# Shaping a minibinder for a DUF6455 protein

The starting design is a 94-residue minibinder directed at a DUF6455 domain-containing protein from Paracoccaceae.

Target sequence: MIGYVEAPMAWGLTRGMARVLDVNLTDAVVDGWMSREELAELVDRCQACDRAGDCVPWLGKTARAEALPAFCKNKSALEALRAV

Starting binder sequence: SKKYIVAGVISGILNKADDNREEGEKIVESFVKALKKLGLEKIASEAKAQFDAFLNGENAEFDLDDVSEEEAEKVAKVMPKKDPFFQELDKALS

Folding the sequences together gives this model.
Amino acid sequence: MIGYVEAPMAWGLTRGMARVLDVNLTDAVVDGWMSREELAELVDRCQACDRAGDCVPWLGKTARAEALPAFCKNKSALEALRAV
Amino acid sequence: SKKYIVAGVISGILNKADDNREEGEKIVESFVKALKKLGLEKIASEAKAQFDAFLNGENAEFDLDDVSEEEAEKVAKVMPKKDPFFQELDKALS
Repeated sequence: MIGYVEAPMAWGLTRGMARVLDVNLTDAVVDGWMSREELAELVDRCQACDRAGDCVPWLGKTARAEALPAFCKNKSALEALRAV
Repeated sequence: SKKYIVAGVISGILNKADDNREEGEKIVESFVKALKKLGLEKIASEAKAQFDAFLNGENAEFDLDDVSEEEAEKVAKVMPKKDPFFQELDKALS
């Protein structure tokens, strides 16, 4: 799995999207809701994503939301981890 | 756009506060003070407002439609660069 030092932007944006949904990715892995491989897939999608120009402005103006924007390739996976 | 860097810095600071509230508070305080010294009062106020909204679990109105290239460069100079995330934002300005 590519680490934070190798892909700080991908990790930071993935973490930002989880933060806005009030999802703790570490807790999701520790509690068994998500494998480490599934976490790596979130970061890999963000690393390969060319929508940072839409993602970054949205994250800068959004502290909390119940849904992620449609452009986010991690929308379905992250929203599935939300507490209801 | 040049507001990209400001939004990115705000998001990065919120990530740090989400990990460690005390660390996030220190970073915001230092960042806001540095921006004010550079005459960037509007950007400083926006960063503070977004941070306060995060702490309260609320959204704040985001009103930074115009950020000049000079302003973006000043923000890049005072953002916390020890964390590689901010170093990547700096590269995006080049």

The binder's first helix lies against the target's Arg15, Arg19 and the stretch from Val56 to Gly60. Its third helix and a nearby loop meet target residues 60 to 64, while its fifth helix covers the target's Pro8, Met9, Gly12 and Leu13. All structures and outcomes here come from computation, not from laboratory measurement.

Each step makes replacements in the binder and is compared with the current lead, initially the starting design.

## Ile10Tyr, Asp19Trp and Phe85Gln

What happens with larger rings in the first helix and an amide in the fifth?

Result: The set is expected to hurt greatly, and no reliable pose emerges. The binder gives up Asp19, which pairs with the target's Arg15, Ile10, which touches its Gly60, and Phe85, which covers its Pro8 to Leu13 patch. Any of these losses could matter.

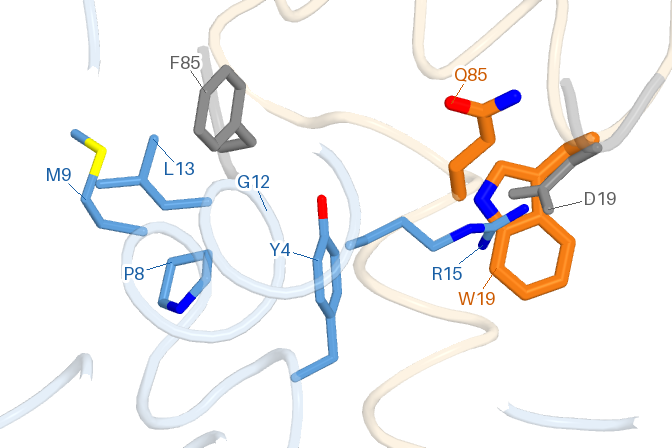
Phe85Gln and Asp19Trp are laid onto the earlier pose near the target's Met9 and Arg15, with old side chains gray, new ones orange and target residues blue. Throughout, dashed lines are the polar contacts of just the one model drawn; the text goes by what most predictions agree on, which may be fewer bonds.

## Leu14Ile, Glu88Trp and Leu89Met

How do these hydrophobic replacements fare?

Result: The variant is a poorer predicted binder. Ile14 keeps leucine's contact with the target's Arg19. Trp88 trades the target's Pro8 for Ala52 and still touches its Met9, but the binder's Met89 loses that methionine. The binder's Ser11 also drops a hydrogen bond to the target's Arg19.

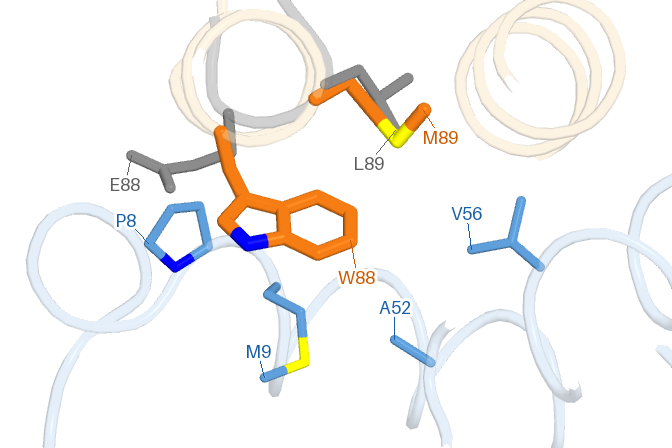
Glu88Trp and Leu89Met are shown with the target's Pro8, Met9 and Ala52.

## Ala53Ser and Leu89Ala

What follows from adding a hydroxyl and shortening a leucine?

Result: The pair is expected to hurt. Ser53, like alanine, only grazes the target's Ala63, while Ala89 loses its Met9. The binder's Phe85 also lets go of the target's Leu13, suggesting weaker cover of this nonpolar patch.

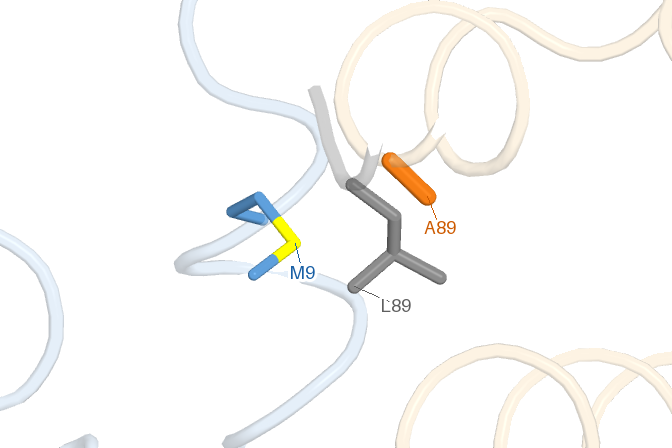
Leu89Ala is shown beside the target's Met9.

## Ala7Val and Pro84Ile

What do branched side chains do here?

Result: This is a much poorer predicted binder, and its pose shifts. Val7 keeps the target's Val56 but loses Pro57. Ile84 makes no lasting contact where proline rested on the target's Tyr4 and Pro8, so the compact originals may fit better.

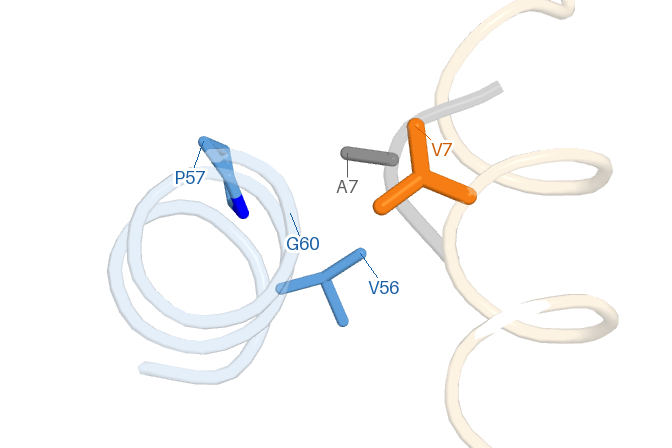
Ala7Val appears with the target's Val56, Pro57 and Gly60.

## Ser11Asn, Gln50His and Ala92Met

What comes of two polar swaps and a methionine?

Result: The combination is expected to help and becomes the current lead. In the third helix, Gln50 only brushed the target, whereas His50 nestles against it and hydrogen-bonds to the backbone of its Gly60, Thr62 and Ala63. Asn11 keeps serine's bonds to the target's Arg19 and adds one to its Gly12 backbone. Met92 just grazes the target's Met9. Satisfying exposed backbone groups is a plausible source of the gain.

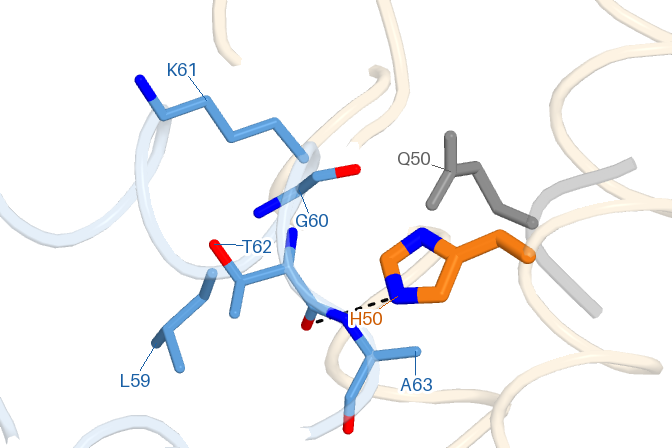
Gln50His is shown along the target's Leu59 to Ala63.

## Leu14Phe, Ala53Val and Asp83Trp

How does the lead respond to extra bulk at these sites?

Result: The replacements are expected to hurt badly. Phe14 and Val53 add no new partners, and Trp83 forfeits aspartate's hydrogen bond to the target's Tyr4. The binder's His50 loses its bonds to the target's Thr62 and Ala63, perhaps through crowding.

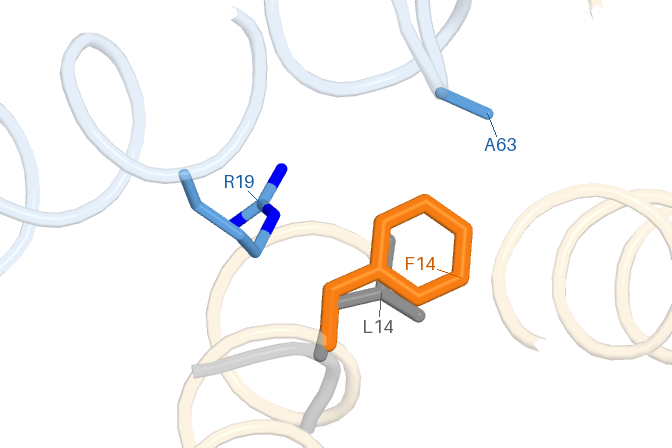
Leu14Phe is shown with the target's Arg19 and Ala63.

## His50Leu, Gly57Trp and Pro84Glu

What happens when the third helix, its adjoining loop and the fifth helix change together?

Result: A poorer predicted binder emerges. Trp57 finds the target's Leu21, Asp22 and Arg64, but Glu84 loses its Tyr4. Leu50, whose side chain cannot hydrogen-bond, merely skims the target's Gly60. The new packing apparently does not offset the losses.

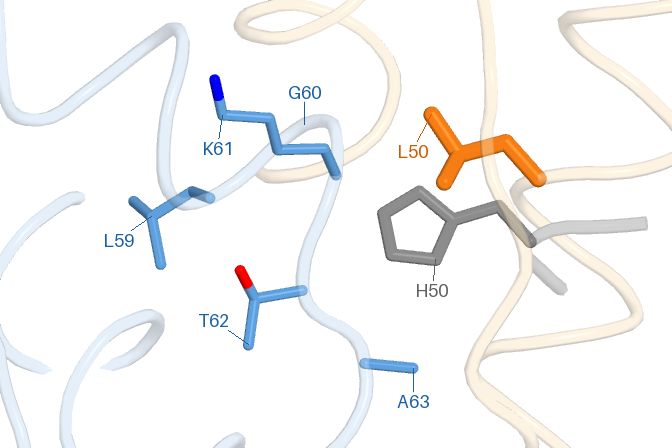
His50Leu appears beside the target's Gly60, Thr62 and Ala63.

## Ala7Leu and Asp18Met

What do longer nonpolar side chains do in the first helix?

Result: They are expected to hurt. Leu7 exchanges the target's Val56 for Pro57, Gly60 and Lys61. Met18 extends beyond the target's Arg19 to Asp22, Val23 and Asn24. Packing broadens, so the contacts do not explain the decline.

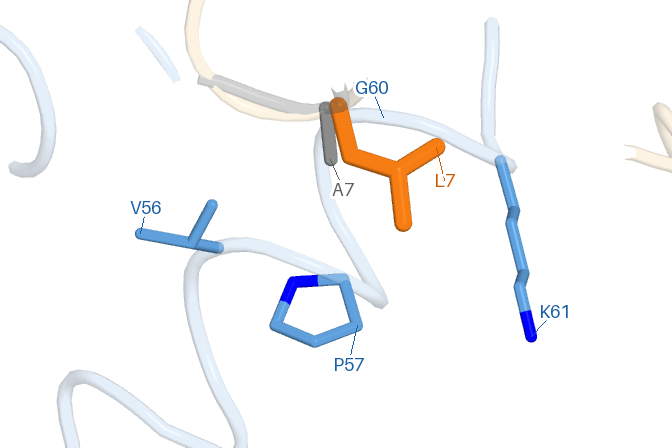
Ala7Leu is shown with the target's Val56, Pro57, Gly60 and Lys61.

## Asn11Tyr and Pro84Met

How do a ring and a flexible chain fare at these positions?

Result: The design is a far poorer predicted binder, with no dependable pose. Asn11 was bonded to the target's Gly12 and Arg19, in a space that may be too tight for tyrosine. Proline's contacts with the target's Tyr4 and Pro8 are also at stake.

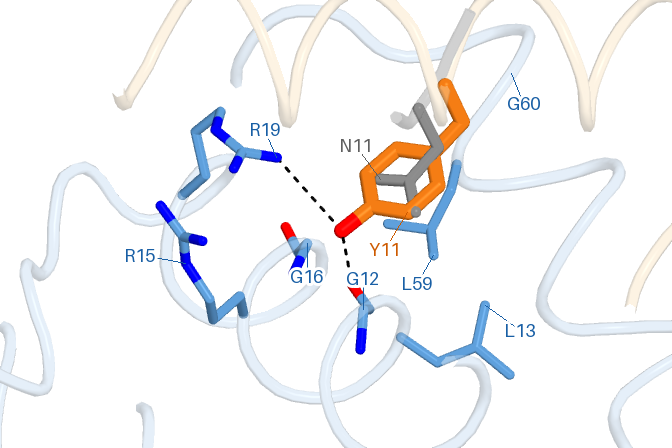
Asn11Tyr is shown among the target's Gly12, Gly16, Arg19 and Leu59.

## Tyr4Asn and Asp18Gln

What do amides do in the opening loop and first helix?

Result: They give a better predicted binder, which becomes the current lead. Asp18 only leaned on the target's Arg19, but Gln18 also hydrogen-bonds to its Arg15 and Val23 backbone and touches its Asn24. Glutamine's reach and ability to both donate and accept bonds probably suit this site. Asn4 trades the target's Gly53 for Val56, and the binder's Asp19 gains a bond to the target's Asn24.

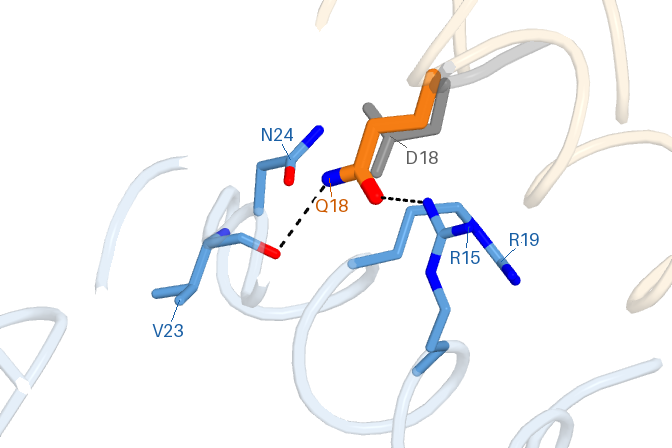
Asp18Gln appears with the target's Arg15, Arg19, Val23 and Asn24.

## Asn15Gln, His50Asn and Phe85Asn

What happens with amides at these three interface positions?

Result: The trio is expected to hurt severely. Gln15 loses asparagine's hydrogen bonds to the target's Gly12, Arg15 and Arg19. Asn50 bonds only to the target's Gly60, and Asn85 leaves its Met9, Gly12 and Leu13. Length and shape seem to matter as well as polarity.

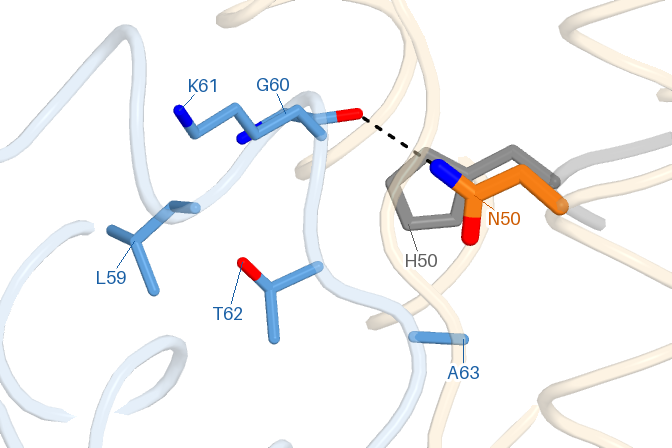
His50Asn is shown along the target's Leu59 to Ala63.

## Gly8Leu and Phe54Tyr

What follows from giving a glycine a side chain and a ring a hydroxyl?

Result: The pair is expected to help and is carried into the current lead. In the first helix, Leu8 packs against the target's Val56, which glycine hardly reached. Tyr54 keeps the target's Arg19 and adds packing and a backbone hydrogen bond with its Arg64. Either the nonpolar contact or the ring's fit against the arginines could be responsible.

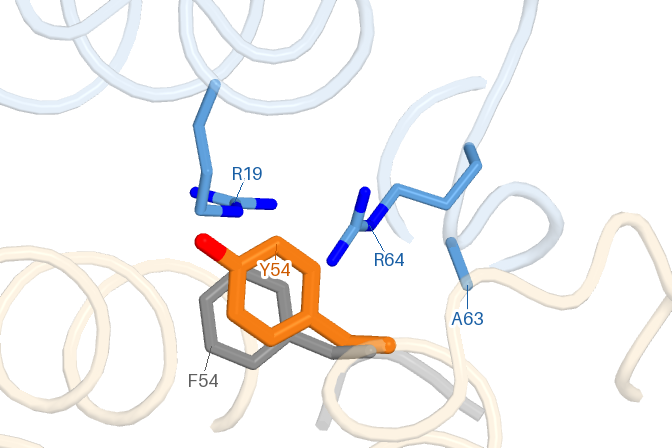
Phe54Tyr is shown with the target's Arg19, Ala63 and Arg64.

## Leu14Glu, His50Trp and Pro84Trp

How do an acid and two tryptophans fare?

Result: This variant is a much poorer predicted binder. Glu14 adds a salt bridge to the target's Arg19, and Trp84 spreads over its Tyr4, Val5 and Pro8. Trp50, however, loses histidine's bonds to the target's Gly60 and Thr62 backbone, which may outweigh those gains.

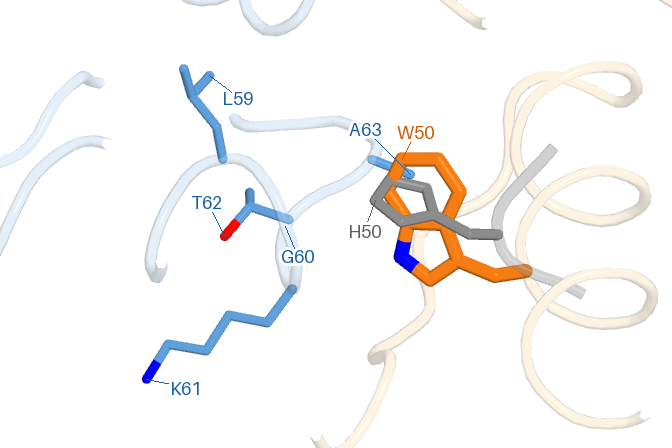
His50Trp appears beside the target's Gly60, Thr62 and Ala63.

## Asn4Asp and Gln18Glu

What if two amides become their matching acids?

Result: The change is expected to hurt. Asp4 adds contact with the target's Pro57, and Glu18 forms a salt bridge with its Arg15. Glutamate lacks the amide's hydrogen-bond donor, though, and the bond to the target's Val23 backbone disappears, a possible cause.

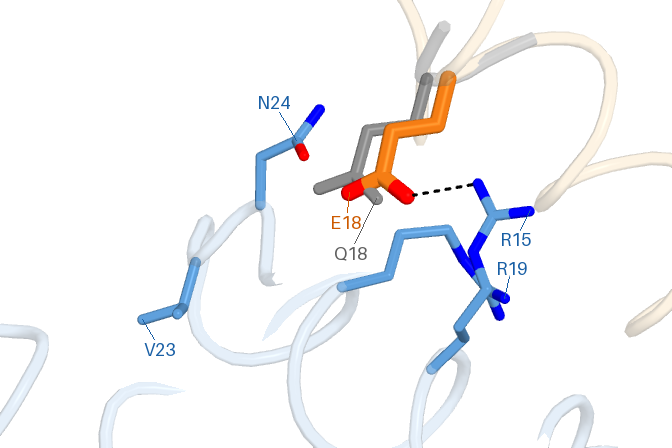
Gln18Glu is shown with the target's Arg15, Arg19, Val23 and Asn24.

## Asn15Asp and Gln18Asp

What do aspartates do opposite the target's arginines?

Result: They make a far poorer predicted binder. Asp15 pairs with the target's Arg15 and Arg19, and Asp18 with its Arg19, but the bonds to its Gly12 and Val23 backbone vanish. Charge pairing apparently cannot stand in for the amides here.

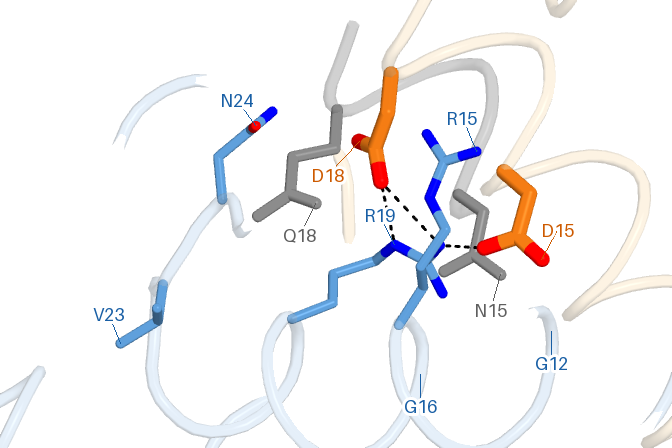
Asn15Asp and Gln18Asp appear near the target's Gly12, Arg15, Arg19 and Val23.

## Leu8Asn, Asn15Tyr and Phe85Gln

What happens when polar and bulky side chains are redistributed?

Result: The set is expected to hurt greatly, leaving no trustworthy pose. It removes leucine from the target's Val56, phenylalanine from its Met9, and asparagine from its Gly12, Arg15 and Arg19. Their separate effects cannot be told apart.

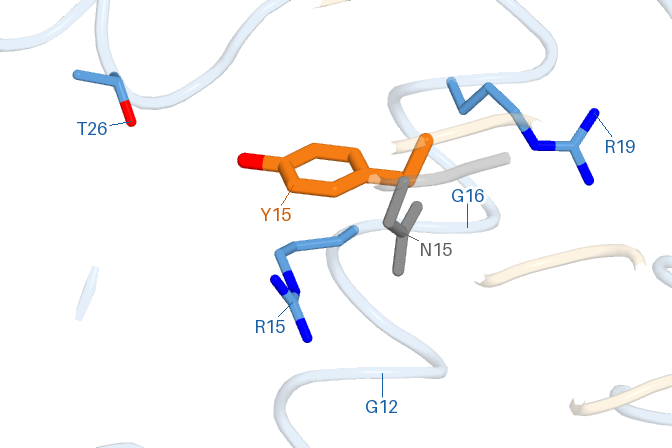
Asn15Tyr is shown with the target's Gly12, Arg15, Gly16 and Arg19.

## The design overall

The best design carries Tyr4Asn, Gly8Leu, Ser11Asn, Asp18Gln, Gln50His, Phe54Tyr and Ala92Met. It is a far better predicted binder than the start, with a confidently modelled interface.

Final binder sequence: SKKNIVALVINGILNKAQDNREEGEKIVESFVKALKKLGLEKIASEAKAHFDAYLNGENAEFDLDDVSEEEAEKVAKVMPKKDPFFQELDKMLS

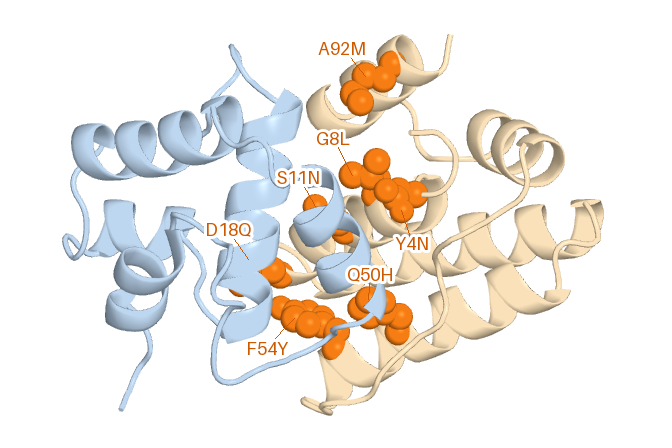
The final complex shows the target in pale blue, the binder in pale orange and the changed side chains as orange spheres.

## What this target wants from a binder

Because replacements came in groups, the preference at any one position is an inference. The predictions favor amides along the binder's first helix: Asn11 and Asn15 bonding to the target's Gly12 backbone and Arg19, and Gln18 reaching its Arg15 and Val23 backbone. Beside them, the binder's Asp19 supplies a salt bridge to the target's Arg15.

They also favor the binder's His50 against the target's Gly60 to Ala63 backbone, and its Tyr54 against the target's Arg19 and Arg64. Nonpolar patches are best met by nonpolar partners: binder Leu8 on target Val56, and binder Pro84, Phe85 and Leu89 over target Pro8 and Met9.

The predictions argue against acids in place of the amides at binder positions 15 and 18, tyrosine at 11 or 15, extra bulk at 7, polar side chains at 85, and replacing His50 or Pro84. Added salt bridges or wider packing tend to disappoint when hydrogen bonds to the target's backbone are lost along the way.